# A minibinder on the helix and strand edge of HypA

The binder covers a surface made of an N-terminal helix, the exposed edge of a neighbouring β-strand and the nonpolar side chains between them. It belongs to HypA, a nickel-handling hydrogenase maturation factor, here from the Terrabacteria group. All structures and binding outcomes described here come from computation, not experiment.

Target sequence: MHELGIVFHIIRGVEEVGRKNRVKRVSAVTLQLGEVSGVVEHYLQDCWRWAADRCELLKGAQLRVETIPAQTLCESCGEIYPTVAHGKTCPACGSQQTHLLQGSEMLIKEIEVPEENDVPSEPEGEGELQCPVCGRA

Starting 66-residue minibinder: QITFKFDVKSRERKKDKDGNEYIVETGIAKYYDEDDNIISRGYMKITRPLGKRPFTITVEFRFYLQ

Predicted structure:
């Protein structure tokens, strides 16, 4: 599943940062997520809960998602316009010679490190024994 | 199993205007598949306070869907 692979990319990156900085616990990770990345945030959050709770560094950690708005440049007239509203067609001049400037990417933005002995309580609710996304298939 | 490696090229200790110290590291980050093929790479910058916990590590690392 695409979203689970993304979650593991985030986790491996955060683990390496934590290792290099002697961080034993993370309370939150902030991801900036491109508006046209093709990622379904609901599925991403489900995958995060499952995968992060299996990781000692990230157990109970929140994934905070911020949107990167998609913007497109018209190569003919130089207009920069919102991608979702107009697609490939420049609203100023009608040209289809356009390309995306931003909005397909993901960015790990922030890692919150709690107090040394501030270990979160175990998450409330039932734990899932298998990936929510894989279980749908 | 994917792995992530951050190859630090520059490390600087700095102070903000209030005298708080922090570390800035920049370099190249790579994701590898289980056969050690690079499946993604990018420029990465980390800003970490040198004070006591709690703190926030600021990361600048952009990656794209496969």
């Amino acid at each position: 599943m695409h979203e689970l692979g993304i979650v593991f990319h985030i986790i491996r990156g955060v683990e390496e940062v934590g290792r290099k900085n002697r961080v034993k616990r993370v309370s939150a990770v902030t991801l900036q997520l491109g508006e046209v990345s093709g990622v379904v945030e609901h599925y991403l959050q489900d995958c995060w809960r499952w995968a992060a709770d299996r990781c000692e560094l990230l157990k109970g950690a929140q994934l905070r998602v911020e949107t990167i708005p998609a913007q497109t440049l018209c190569e003919s007239c130089g207009e920069i316009y919102p991608t979702v509203a107009h697609g490939k067609t420049c609203p100023a001049c009608g040209s289809q010679q356009t390309h995306l400037l931003q909005g397909s990417e993901m960015l790990i933005k922030e890692i919150e490190v709690p107090e040394e002995n501030d270990v979160p309580s175990e998450p409330e609710g039932e734990g899932e024994l298998q990936c929510p996304v894989c279980g749908r298939a | 199993q994917i792995t992530f490696k951050f190859d630090v090229k520059s490390r600087e200790r700095k102070k903000d205007k209030d005298g708080n110290e922090y570390i800035v590291e920049t370099g190249i980050a790579k994701y590898y598949d289980e056969d050690d093929n690079i499946i993604s790479r990018g420029y990465m910058k980390i800003t970490r306070p040198l004070g006591k916990r709690p703190f926030t590590i600021t990361v600048e690392f952009r990656f794209y869907l496969q």

The binder's fourth strand pairs with the target's strand from M106 to V113. Each mutant is compared with the parent, the best design so far, and its changes are kept only if it becomes the new parent. Residues are the binder's unless introduced as HypA's or the target's.

## The helix end and the paired strands

In F6L+R48Y+E60D, the original R48 hydrogen-bonds to HypA N21, F6 grazes HypA E16 and K20, and E60 grazes HypA I108. The mutant scores level with the parent. Y48 rests against HypA N21 without the hydrogen bond, while L6 and D60 remain marginal, suggesting that this bond contributes little.

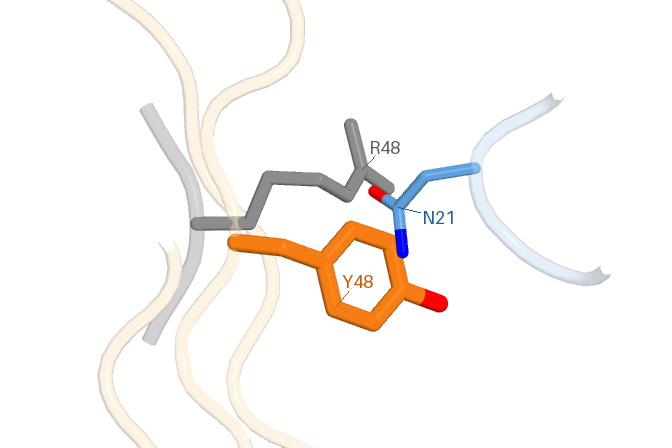
R48Y beside HypA N21, with the old side chain gray, the new one orange and target residues blue. In every panel, a dashed line is a polar contact in that particular model; the text goes by what most predictions agree on, which may be fewer bonds.

V59I lengthens a fourth-strand side chain that touches HypA I108 and I111 while its backbone pairs with HypA K109. The change is predicted to strengthen binding and enters the parent. I59 keeps those contacts and reaches HypA V17, as I57 shifts from that residue toward HypA I111. The extra methyl group probably fills space between helix and strand while preserving the β-branched shape that strands favor.

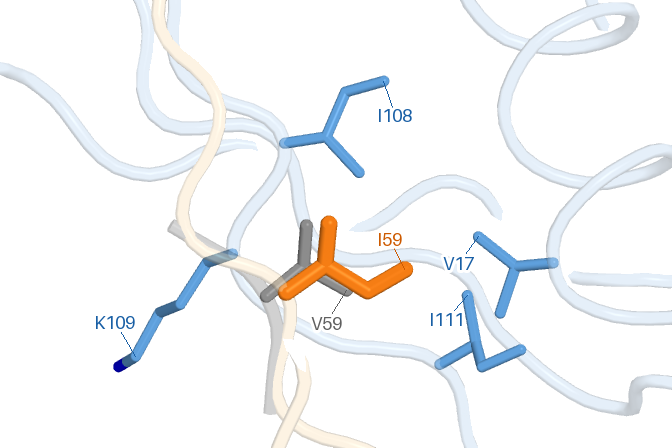
V59I among HypA V17, I108, K109 and I111.

G51N+F55Y alters a loop glycine with no lasting target contact and a phenylalanine that meets HypA V113 through both ring and backbone. This mutant scores far below the parent. Y55 preserves both interactions, but R53 loses its hold on HypA V113 and the backbone of HypA R22. The loop may need glycine's conformational freedom, although the changes are not tested separately.

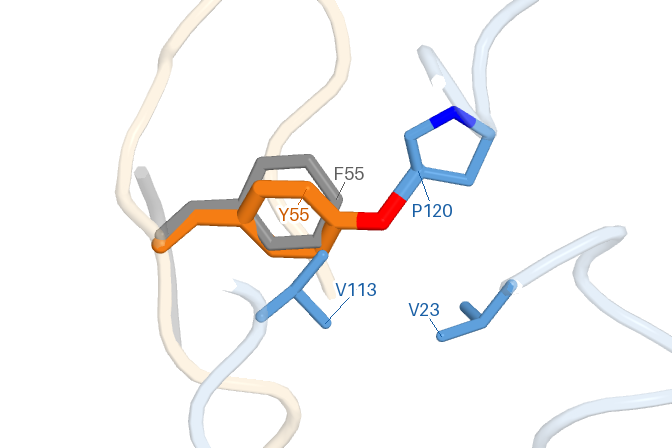
F55Y near HypA V23, V113 and P120, with the old binder laid onto the new pose.

## The helix face and the flanking loops

I2Y+Y31Q+F61V involves both helix and strand. I2 lies against HypA F8, H9 and R12, Y31 hydrogen-bonds to the backbone of HypA H9, and F61 pairs with HypA I108. The mutant is predicted to bind far more weakly. Y2 and Q31 still reach HypA H9, but V61 loses the backbone pairing. Loosened strands and the removal of aromatic rings at 31 and 61 are both plausible causes.

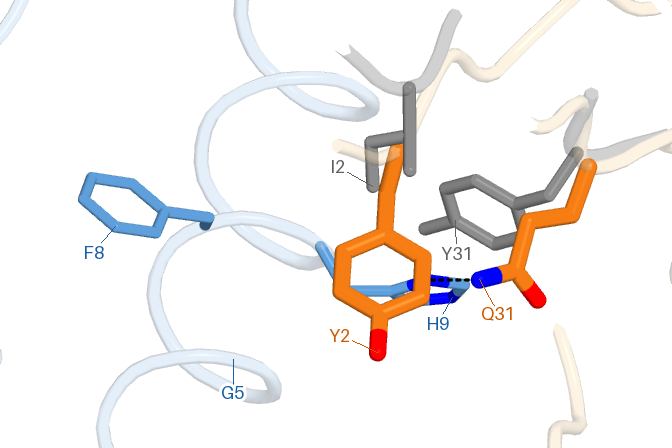
I2Y and Y31Q near HypA G5, F8 and H9, with the old binder superimposed on the new pose.

I2Y+R48V+R53K replaces that same isoleucine, the arginine bonded to HypA N21, and R53, which bonds to the backbone of HypA R22 and forms a salt bridge with HypA E116. It scores above the parent and takes its place. The Y2 backbone hydrogen-bonds to HypA R12, V48 only brushes HypA N21, and K53 lies along HypA E115 and V119. Elsewhere, E25 gains a salt bridge to HypA K20, and F4 and Y31 extend their helix contacts. Better seating on the helix may explain the gain, which cannot be assigned to one change.

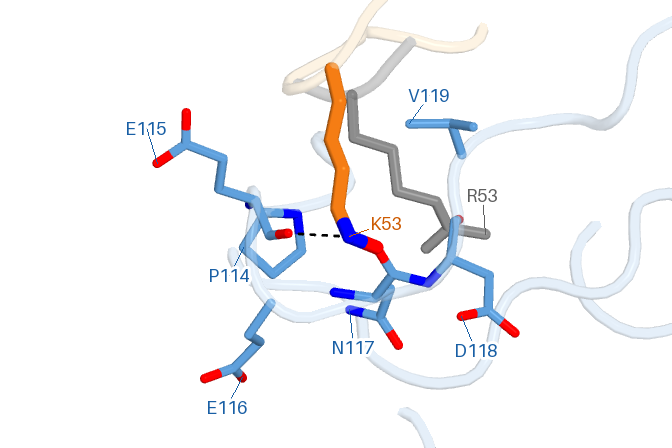
R53K beside the HypA loop from P114 to V119, with the old binder laid onto the new pose.

Y31F removes the hydroxyl from a residue that bonds to the backbone of HypA H9 and leans on HypA H9 and R12. Predicted binding is essentially unchanged. F31 loses the hydrogen bond but keeps the packing and adds HypA F8, so the ring seems to matter more than its hydroxyl.

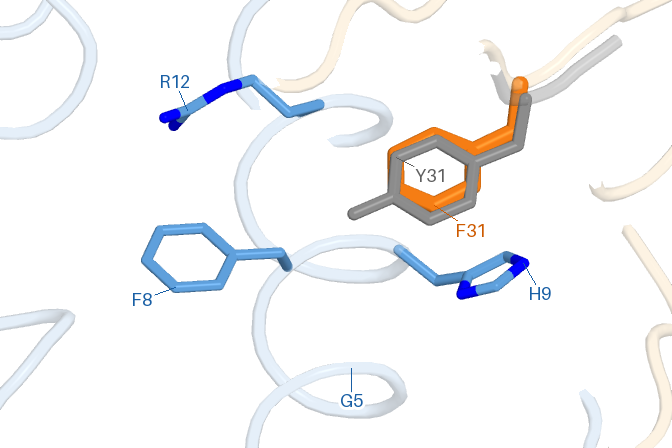
Y31F beside HypA G5, F8, H9 and R12.

In F4D+I57Y, the old F4 spans HypA H9, R12, G13 and E16, while I57 sits among HypA V17, N21 and I111. The mutant scores far below the parent. No reliable pose emerges, so its contacts are unknown. Aspartate would put a negative charge near HypA E16 and tyrosine might crowd the seam between helix and strand, but both explanations are conjecture.

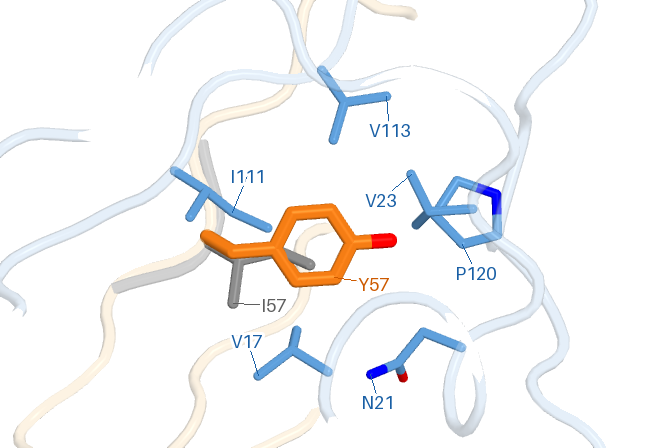
I57Y with HypA V17, N21, I111 and V113.

Q1I changes the terminal residue, which only skims HypA R12 in the parent. It is predicted to weaken binding greatly. I1 is just as peripheral, yet F4 and S40 lose contact with HypA H9, and Y31 with HypA R12. The binder may shift on the helix, though the local contacts do not explain so large an effect.

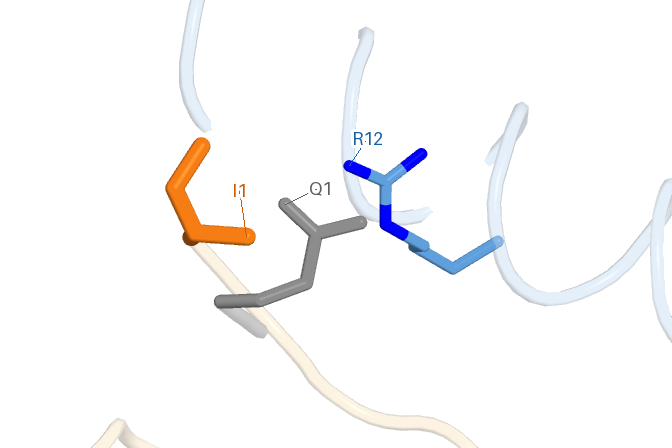
Q1I beside HypA R12.

## The nonpolar seam and its rim

P54Q+I59V replaces a proline resting on HypA P114 and E115 and shortens the isoleucine touching HypA V17, I108 and I111. Predicted binding is much weaker. Q54 keeps the proline's partners, but V59 no longer reaches HypA V17, and the E25 salt bridge disappears. This agrees with the earlier advantage of isoleucine at 59, although losing proline's rigidity may also contribute.

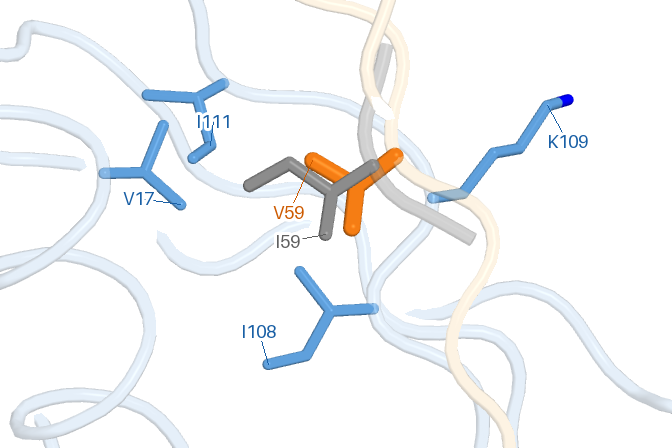
I59V among HypA V17, I108, K109 and I111.

I46V trims a third-strand residue that also meets HypA V17. Mutant and parent score about the same. V46 still reaches its partner, which probably explains why a methyl group can be spared here. New contacts elsewhere with HypA S121 and P123 bring no evident benefit.

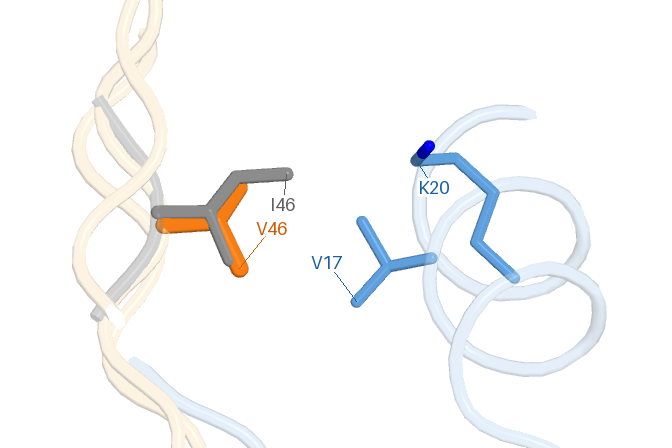
I46V near HypA V17 and K20.

F4H+F6V+V48M changes the ring lying over HypA H9 and G13, the ring against HypA K20, and the valine just reaching HypA N21. The mutant is predicted to bind more weakly. M48 makes fuller contact with HypA N21, but H4 loses HypA H9, V6 scarcely reaches HypA K20, and I46 leaves HypA V17. Reduced nonpolar cover of the helix is a likely cost.

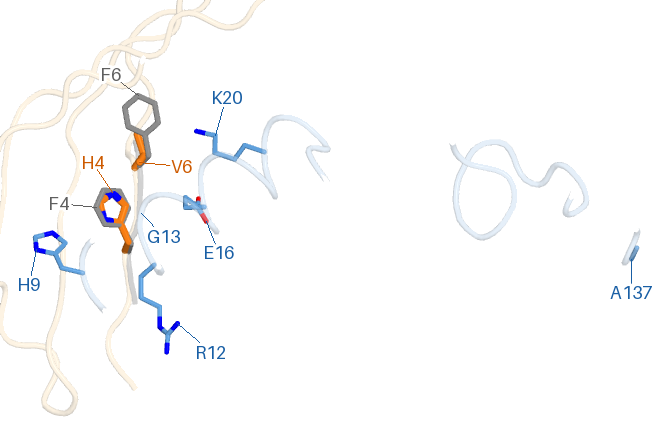
F4H and F6V along HypA H9, R12, G13, E16 and K20.

R13K exchanges basic residues at a first-strand position with no persistent target contact. The score hardly moves. K13 also finds no steady partner, as might be expected when charge is conserved at the periphery.

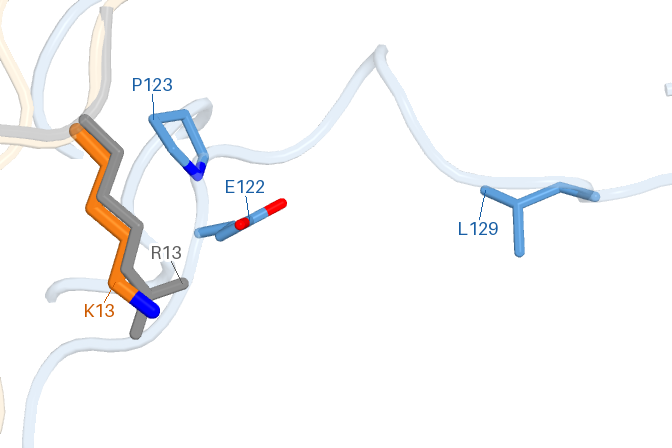
R13K with HypA E122, P123 and L129.

## The strand edge and the target's H9

In S40G+T56V+R62H, the old S40 hydrogen-bonds to HypA H9, T56 touches HypA E110, and R62 forms a salt bridge with HypA E105. Together the changes are predicted to weaken binding sharply. G40 loses contact, V56 lies between HypA E110 and E112, and H62 meets HypA L107 instead of the glutamate. Lost polar interactions and a nonpolar group among acids could each contribute.

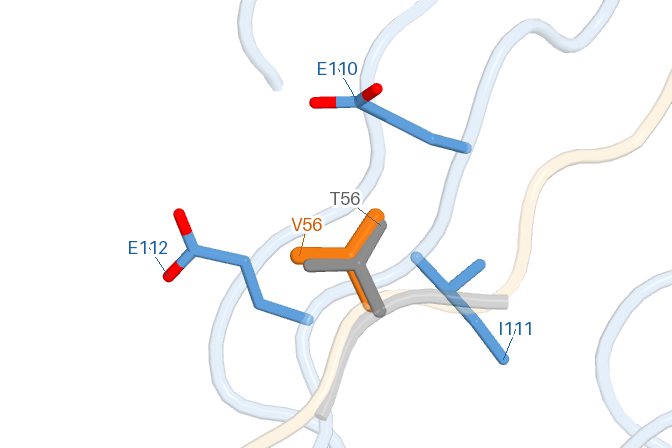
T56V beside HypA E110, I111 and E112.

Y64E replaces a loop tyrosine that lies against HypA E105. It scores below the parent. E64 makes only glancing contact with HypA S104, E105 and M106, probably because it lacks the ring's broad surface and is repelled by the target's glutamate.

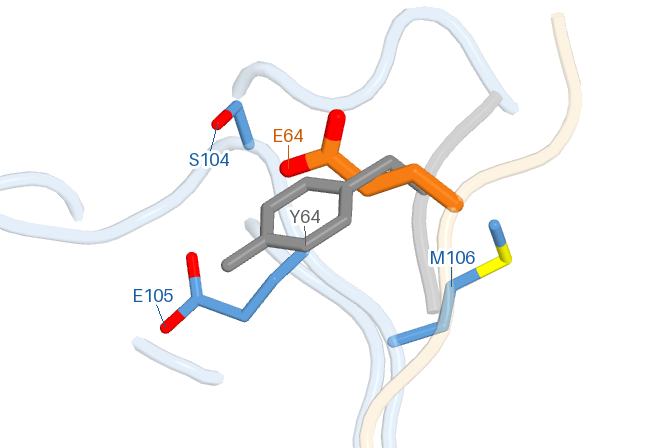
Y64E near HypA S104, E105 and M106.

Y31K+L65M changes the ring on HypA H9 and R12 and a leucine touching HypA H2, I6 and M106. The mutant is predicted to bind much more weakly. M65 keeps the leucine's partners and adds HypA V39, whereas K31 has no stable contact, and the polar links made by E25 and S40 vanish. Trading a ring for a positive charge near HypA R12 looks the likelier cause, though it is not isolated.

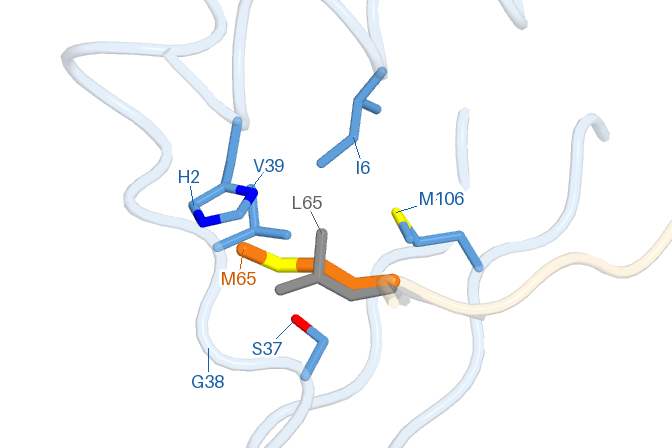
L65M among HypA H2, I6, V39 and M106.

F55Y+F61Y adds hydroxyls to F55, which rests on HypA V113, and F61, which touches HypA H9 and pairs with HypA I108. This mutant is predicted to bind more tightly and becomes the parent. Both residues keep their backbone pairing, and Y55 reaches HypA P120. Y61 presses against HypA I108 and hydrogen-bonds to HypA H9 as S40 lets go, while V8 and R11 gain contacts with the target's C-terminal region. Tyrosine at 61 may tie helix and strand together, but the credit cannot be divided. The result also suggests that G51N, or the different parent, accounts for the earlier loss with F55Y.

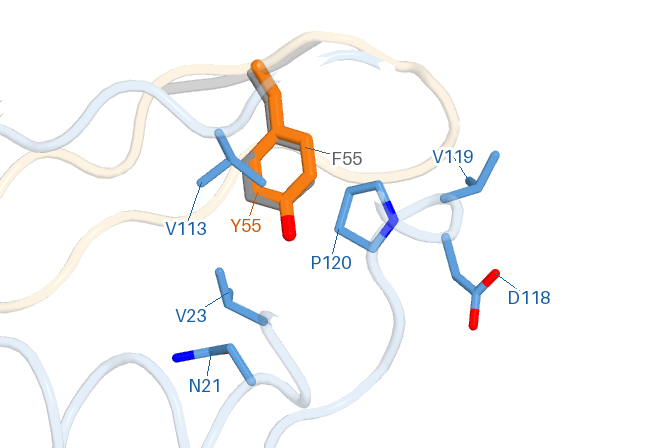
F55Y near HypA V113, V119 and P120, with the old binder superimposed on the new pose.

## The whole interface

The best design carries I2Y+R48V+R53K+F55Y+V59I+F61Y. It scores far above the starting design, and its interface is predicted with confidence.

Final sequence: QYTFKFDVKSRERKKDKDGNEYIVETGIAKYYDEDDNIISRGYMKITVPLGKKPYTITIEYRFYLQ

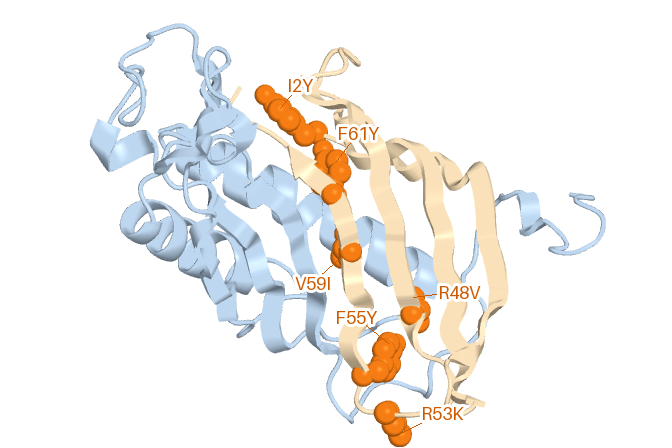
The final complex, with HypA pale blue, the binder pale orange and side chains that differ from the start as orange spheres.

The predictions favor a binder strand that pairs with the HypA edge through positions 55, 57, 59, 61 and 63 while filling the seam beside the helix. Branched nonpolar residues suit 46, 57 and 59 around HypA V17, with the clearest evidence for isoleucine at 59. Tyrosines at 55 and 61 are favored as a pair, and F63, never varied, occupies the nonpolar patch around HypA I6, L31 and M106.

On the helix, the predictions favor aromatic cover, with phenylalanine at 4 and either tyrosine or phenylalanine at 31. The better designs also offer a hydrogen bond to HypA H9 and an acidic residue at 25 opposite HypA K20.

Glutamate in place of the ring at 64 and isoleucine at 1 are each disfavored alone. Evidence from combined changes also argues against polar or charged replacements for the rings at 4 and 31, a bulky ring at 57, valine at 61, replacing the loop's G51 or P54, and giving up the polar side chains of S40, T56 and R62 together.